# Shaping a minibinder for the cupin protein WbuC

The starting design is an 88-residue minibinder with three helices, and its target is WbuC, a cupin fold metalloprotein from Rheinheimera. All structures here are computer models, and every effect on binding is predicted by scoring them, not measured.

Target sequence: MLLDQALFTELLATAAQQPRRRTFLNLHQSFAEPVQRVVIAMQPDSYVPPHRHTESQQWELFVMLAGTVDFLQFDEAGTVTARWHLCAGSAVTSLELAPGQWHTVLARGPGAVFLEVKQGPFDPAQPRHFAPFAPTEQDAQASFFQQWLCAATVGDVSPTWQEIAG

Starting binder: MKNSLKKFSDRYEEAEEMQDDFEEAADGFLRLTRSIKDPSEREFLKEQFRRLMLEYISNFESFMQEQGFNGEEFRAGFIAFFRRLLKR

Predicted structure:
């Protein structure tokens, strides 16, 4: 199967129809696969809550296929410790994320498509942990937090989104 | 070919959503049990959480079996994970 522009255009259109504004195409066909390869298409308004894998030593590799993303890392307090700009066809196209880091990804521009490669097999003992400093996708403040993520720079502290004014 | 990739991708996403939903519920139960001072009430809530864990494992095994996979190969990992959660 070719990973080509026609596929990326179709995946971005599919993502636009999803409540989460993103979609996934697994290139592997078994939960038991030792190397998982996933094509992810994201619209710019897709909110990925900051998360990490604290119970595993699992690395993750991200390779841009179309468009641009920003990756953000955070410390335990929700302070931005890194922001990386990745763009397909540019000087910086890829990132390998160390295990245990609070992180998220933002699609920039009209949308982005990237490849995620990670160690398998699927392991129910290795859940994602969502960051307590950030709202869930279902919280009313998710769009406010997403707007903050768009503008945040290294050293900025995540806003207090719960019970601020009551 | 693309259609079969998409069907598996949807099932994989469903498995991840089951895991995420359970992790959120488990964290809520654990926070609740920590806030309770009475040891007998704490143990009662921990027992309800153990029952929830067993139900989740059964549902996940059934889901995997519907997909043509042997869900029991993940059972040991589930049990180890849940034992670590209960010791917190």
């Amino acid at each position: 199967m070719l990973l080509d522009q026609a596929l990326f255009t179709e995946l971005l259109a599919t993502a636009a129809q999803q409540p989460r504004r993103r979609t996934f195409l697994n290139l592997h066909q078994s939960f038991a696969e030792p190397v998982q390869r996933v094509v992810i298409a994201m619209q710019p308004d897709s909110y990925v809550p900051p998360h990490r894998h604290t119970e595993s030593q699992q690395w993750e590799l991200f390779v841009m296929l179309a468009g641009t993303v920003d990756f953000l890392q955070f410390d335990e307090a929700g302070t931005v410790t890194a922001r990386w700009h990745l763009c397909a066809g540019s000087a910086v196209t890829s990132l390998e994320l160390a295990p245990g880091q609070w992180h998220t990804v933002l699609a920039r521009g009209p949308g982005a498509v990237f490849l995620e490669v990670k160690q398998g097999p699927f392991d129910p003992a290795q859940p994602r942990h969502f960051a307590p400093f950030a709202p869930t996708e279902q919280d009313a403040q998710a769009s406010f937090f997403q707007q903050w993520l768009c503008a945040a720079t290294v050293g900025d502290v995540s806003p207090t989104w719960q019970e601020i004014a009551g | 070919m693309k259609n079969s990739l998409k069907k598996f991708s949807d099932r994989y996403e469903e498995a991840e959503e089951m895991q995420d939903d359970f992790e959120e519920a488990a964290d809520g139960f654990l926070r609740l049990t920590r806030s309770i001072k009475d040891p007998s009430e704490r143990e009662f809530l921990k027992e309800q959480f153990r029952r929830l864990m067993l139900e989740y494992i059964s549902n996940f095994e059934s889901f995997m079996q519907e997909q043509g996979f042997n869900g029991e190969e993940f059972r040991a990992g589930f049990i180890a994970f849940f034992r670590r959660l209960l010791k917190r």

Binder helix 1 makes most of the contacts. Its F8 and Y12 lie against the target's N26 and F31, while its E13, E16 and D20 form salt bridges with the target's R20, K118 and R128. Helices 2 and 3 add phenylalanines along the target loop around F122 and P124.

Each step makes one or more swaps in the parent, the best design so far. Swaps always name binder residues.

## Step 1: F60L

Binder F60, in helix 2, rests against target F122. What happens with leucine in its place?

The variant scores far below the parent, with no reliable binding pose predicted. Leucine is also hydrophobic, but it may lack the reach and flat face of an aromatic ring. F60 stays.

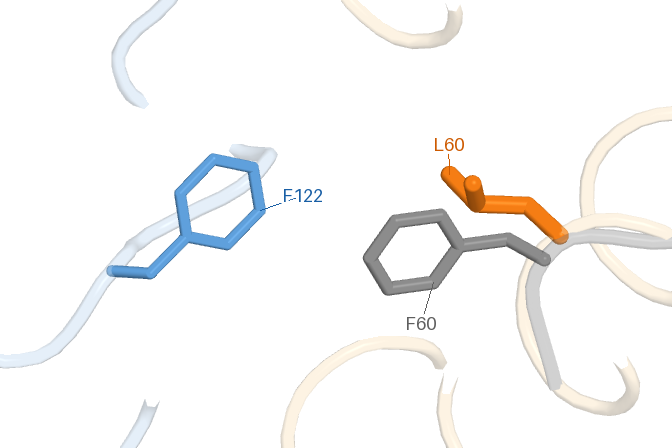
F60L overlaid on the parent's pose near target F122, with the old side chain gray, the new one orange and target residues blue. Each close-up shows one of several predicted models, with close polar atoms joined by dashes; some don't hold up in repeat predictions, and the text doesn't count them.

## Step 2: F74V

In helix 3, binder F74 touches target P124. How does valine compare?

It scores above the parent and is carried forward. V74 still meets P124, while binder E23 shifts toward target F130 and binder E24 reaches target T136. The smaller side chain may let the binder settle differently.

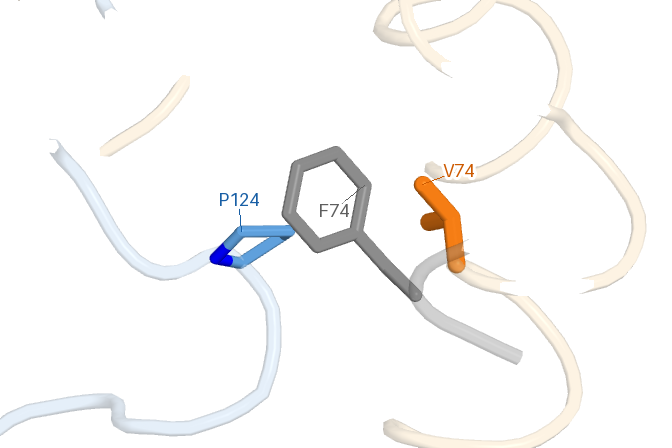
F74V beside target P124, with the old binder overlaid on the new pose.

## Step 3: M1L+L5Y+F78K

Binder M1 touches target E10 and L11, binder L5 touches target M1, L25 and Q29, and binder F78 lies on target P124 and P127. What do these swaps do together?

The result scores far below the parent and has no dependable pose, so all are dropped. Crowding at position 5 or a charge against the prolines could be responsible, but the effects cannot be separated.

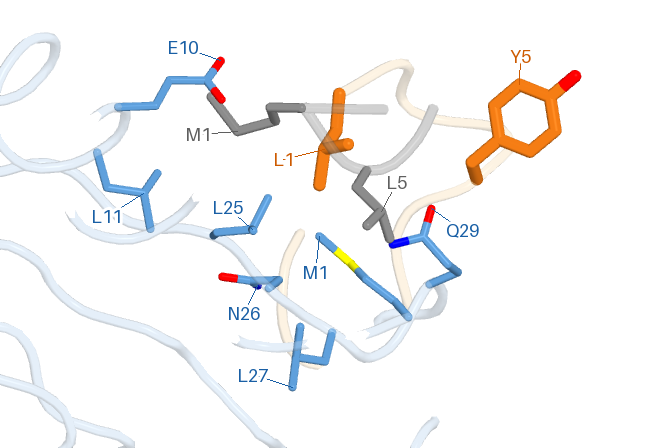
M1L and L5Y overlaid on the parent's pose near target M1, E10, L11, L25 and Q29.

## Step 4: F69L

Binder F69, in the loop after helix 2, contacts target F31 and P124. How does leucine fare here?

It scores far below the parent, and the modelled placement becomes uncertain. Leucine is probably less able than a ring to span both target residues. F69 remains.

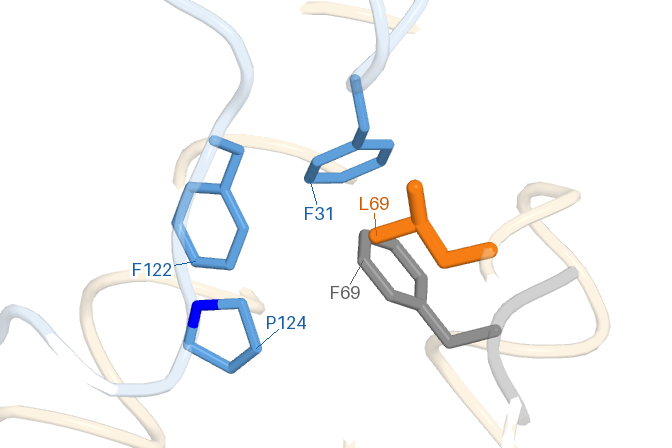
F69L among target F31, F122 and P124.

## Step 5: E23T

Binder E23, in helix 1, lies against target H129 and F130 and hydrogen bonds to the F130 backbone. What does threonine change?

This design scores above the parent and replaces it. T23 keeps the F130 contact and hydrogen bonds to the backbone of target R128 instead. A short, neutral side chain may fit this loop more comfortably. Elsewhere, binder K2 regains a salt bridge with target E10.

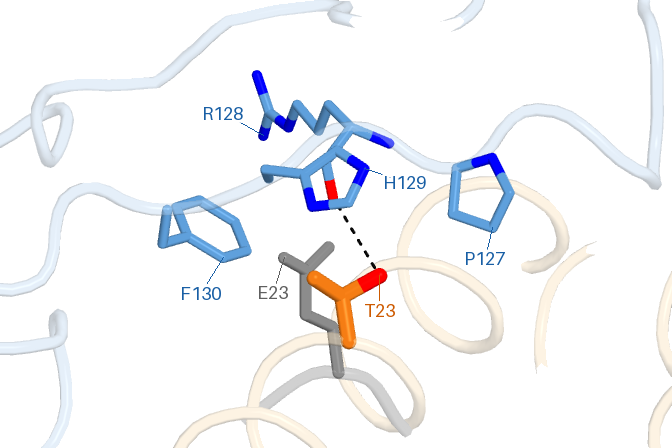
E23T beside target R128, H129 and F130.

## Step 6: E24A+F69L+F78A

Binder E24 hydrogen bonds to target T136, binder F69 spans target F31 and P124, and binder F78 touches target P127. What follows when all three shrink?

The combination scores below the parent and is set aside. A24 has no consistent contact, L69 touches only F31, and A78 just grazes P124. Lost packing is a likely cause, though no single swap can be blamed. Unlike in step 4, the model does find a pose with L69.

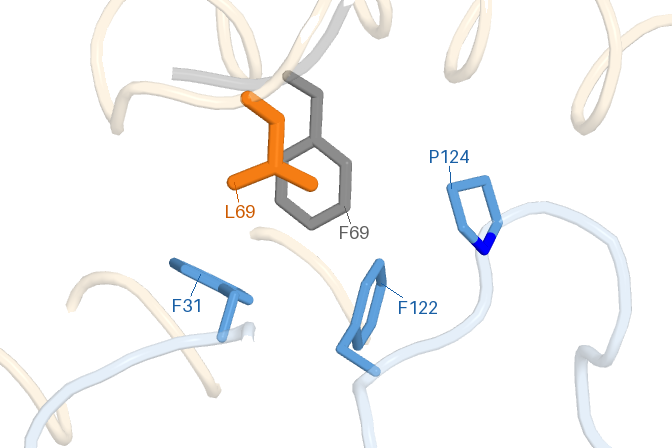
F69L in this combination, with target F31, F122 and P124.

## Step 7: G77V

Binder G77, in helix 3, only brushes target A125. What is the effect of adding a side chain?

With valine, the design scores far below the parent and cannot be placed with confidence. The helix may pass too close to the target loop to admit a branched residue, so glycine stays.

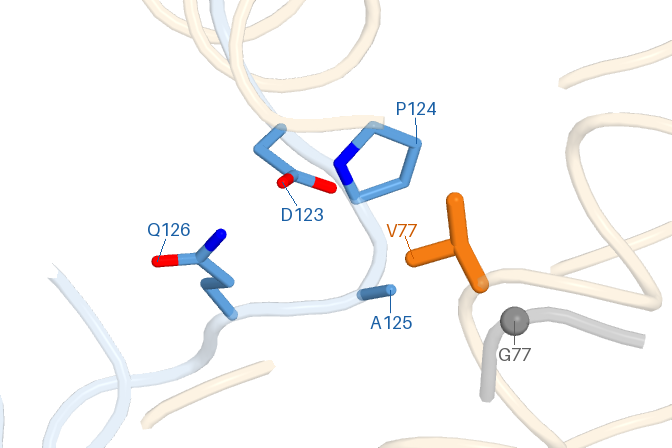
G77V overlaid on the parent's pose beside target D123, P124, A125 and Q126.

## Step 8: R11K+D20F+R84F

Binder R11 grazes target F31. Binder D20 pairs with target R128 and touches F130, and binder R84 pairs with target E55. How does this set perform?

It scores far below the parent, yields no trustworthy pose and is discarded. Phenylalanine cannot form either salt bridge, a plausible cause, although none of these swaps is isolated.

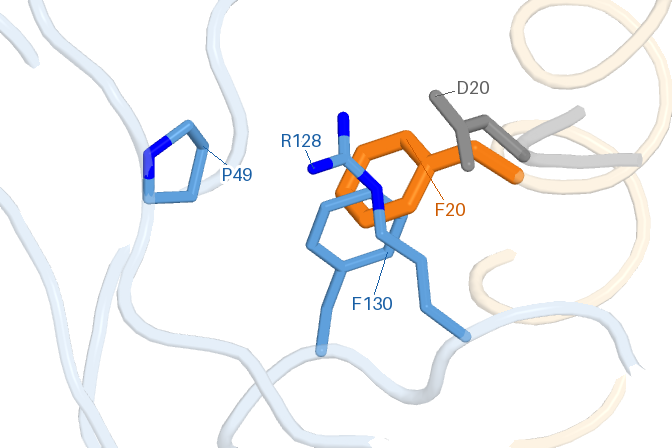
D20F overlaid on the parent's pose near target P49, R128 and F130.

## Step 9: R84K

Binder R84, in helix 3, forms a salt bridge with target E55. How does lysine compare?

The variant scores about level with the parent, which is retained. K84 makes the same salt bridge, suggesting that either positive side chain serves.

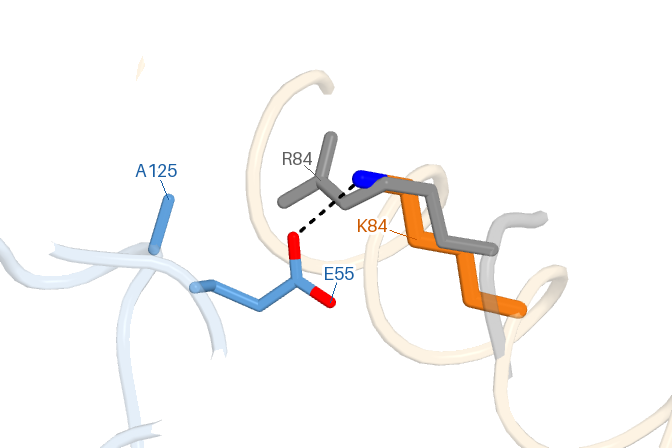
R84K near target E55 and A125.

## Step 10: F69K

Binder F69 sits against target F31 and P124. What does lysine do there?

The design scores far below the parent, with no convincing pose. A flexible, charged side chain probably suits this nonpolar patch poorly. Phenylalanine is kept.

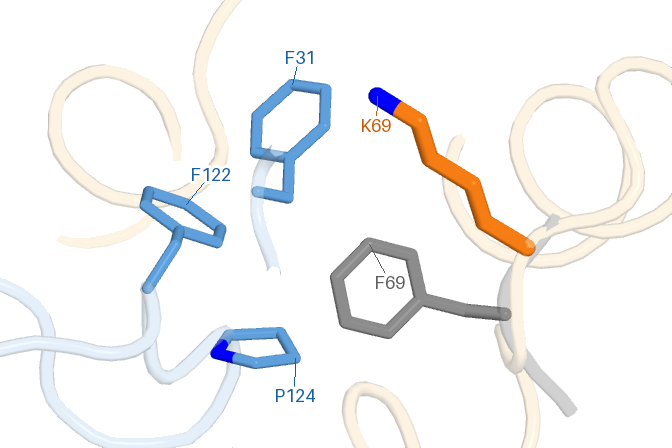
F69K overlaid on the parent's pose among target F31, F122 and P124.

## Step 11: V74E

Binder V74 contacts target P124. What if it becomes glutamate?

This swap scores far below the parent and leaves the pose unresolved. Both phenylalanine and valine offer the proline a nonpolar surface, whereas a carboxylate would likely shed water without gaining a partner. V74 stays.

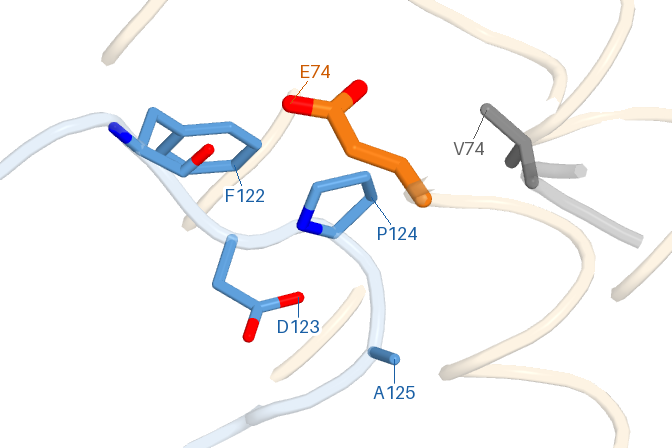
V74E overlaid on the parent's pose beside target F122, D123, P124 and A125.

## Step 12: E24Y

Binder E24, in helix 1, touches and hydrogen bonds to target T136. Where does tyrosine take the design?

The variant scores above the parent and becomes the new one. Y24 lies against target F130, T136, E137 and Q138 and hydrogen bonds to E137. The likely gain is broader packing, along with removal of a negative charge near an acidic loop.

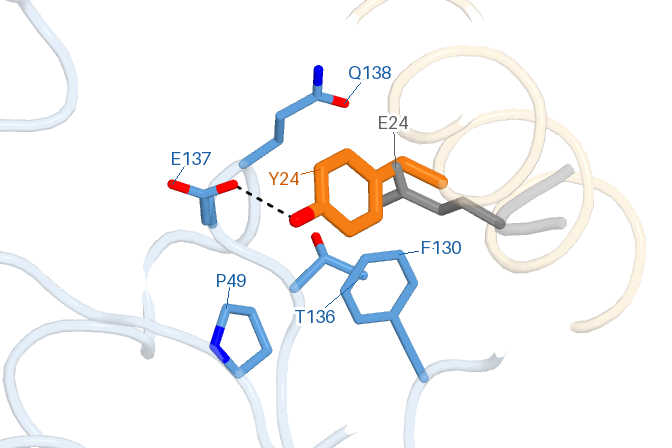
E24Y with target F130, T136, E137 and Q138.

## Step 13: F60Y

In the current parent, binder F60 rests on target P124. What does an added hydroxyl do?

The two designs score about the same, so the parent stands. Y60 preserves the packing and adds a hydrogen bond to the P124 backbone, with no clear benefit. Together with step 1, this suggests that the ring is what counts.

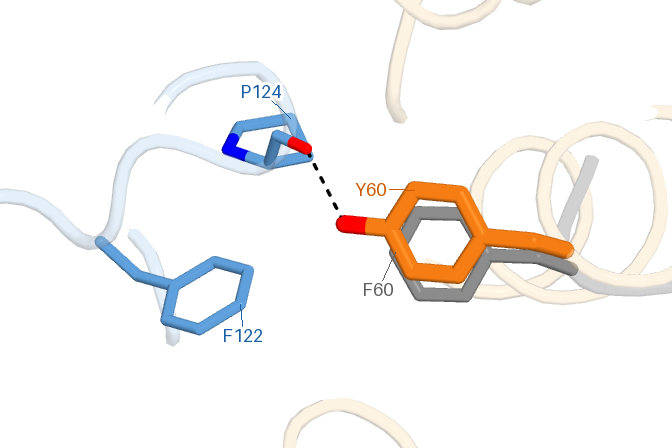
F60Y beside target F122 and P124.

## Step 14: Y12A

Binder Y12 contacts target N26, F31, Q36 and F122, with a hydrogen bond to Q36. What happens when it is trimmed to alanine?

The variant scores on a par with the parent, and Y12 is retained. A12 touches only F31, and binder E16 loses its salt bridge with target K118. Binder R31 newly reaches target W161, but the contacts do not really explain why so much can be given up.

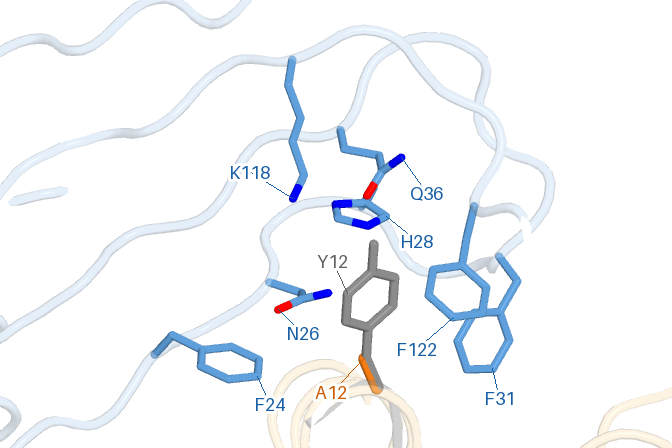
Y12A near target N26, F31, Q36 and F122.

## Step 15: S9T

Binder S9 touches target L25 and N26 and hydrogen bonds to the N26 backbone. What difference does an extra methyl group make?

The design scores below the parent, so serine stays. T9 keeps the hydrogen bond but leans on target F24 in place of L25 and N26. That shift offers no clear reason for the drop.

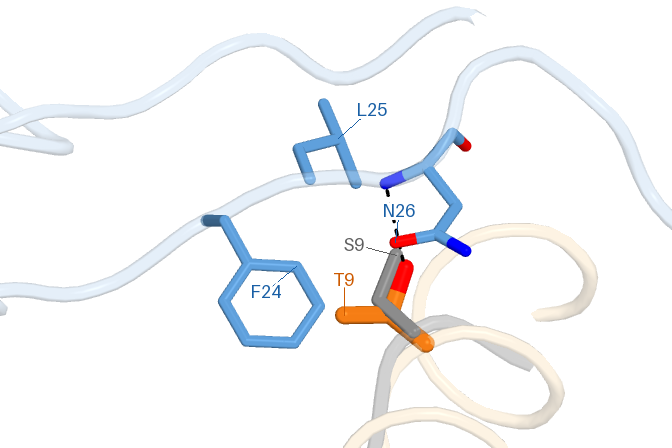
S9T beside target F24, L25 and N26.

## Step 16: S9T+D27M+F60Y

Binder S9 bonds to the backbone of target N26, binder D27 has no stable target contact, and binder F60 rests on target P124. How do these swaps behave together?

The combination scores above the parent, and all three are adopted. M27 reaches target F130 and T136, T9 touches target F24 and N26 with its hydrogen bond intact, and Y60 bonds to the P124 backbone. Since S9T alone scores lower and F60Y alone is neutral, D27M is a plausible contributor. It is never tried alone, however, so the gain belongs to the set.

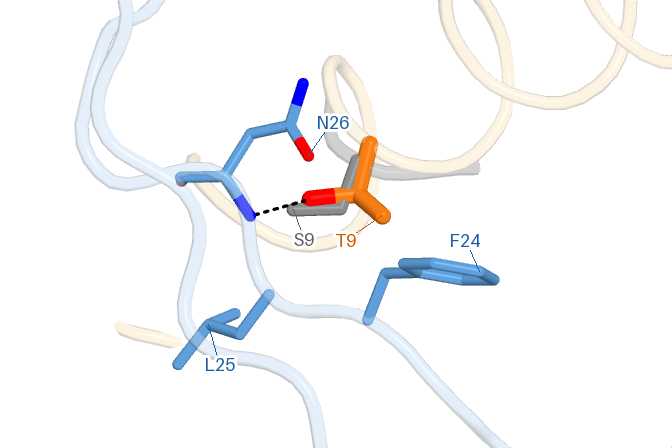
S9T in this combination, with target F24, L25 and N26.

## The best design

The design from step 16 is the best overall. It carries S9T+E23T+E24Y+D27M+F60Y+F74V and scores far above the start, with a confidently predicted interface.

Final binder: MKNSLKKFTDRYEEAEEMQDDFTYAAMGFLRLTRSIKDPSEREFLKEQFRRLMLEYISNYESFMQEQGFNGEEVRAGFIAFFRRLLKR

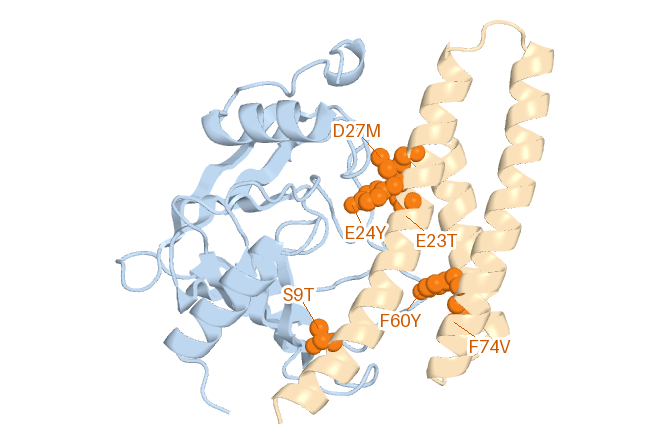
The whole final complex, with the target pale blue, the binder pale orange and side chains that differ from the start as orange spheres.

## What this target wants

Around target F31, F122 and P124, the predictions favor nonpolar packing: aromatic rings at binder positions 60 and 69, a compact valine at 74 and glycine at 77. Along the target loop from R128 to Q138, they favor a short, neutral threonine at binder position 23 and tyrosine at 24, with methionine at 27 supported only in combination.

The favored designs also keep binder F8 against target F31, a hydroxyl at position 9 for the target's N26 backbone, and F78 against target P127. They pair binder D20 with target R128, and either arginine or lysine at 84 can pair with target E55. Binder Y12 appears dispensable despite its broad contact.

The changes to avoid, by these predictions, are leucine at binder position 60 or 69, lysine at 69, glutamate at 74 and valine at 77.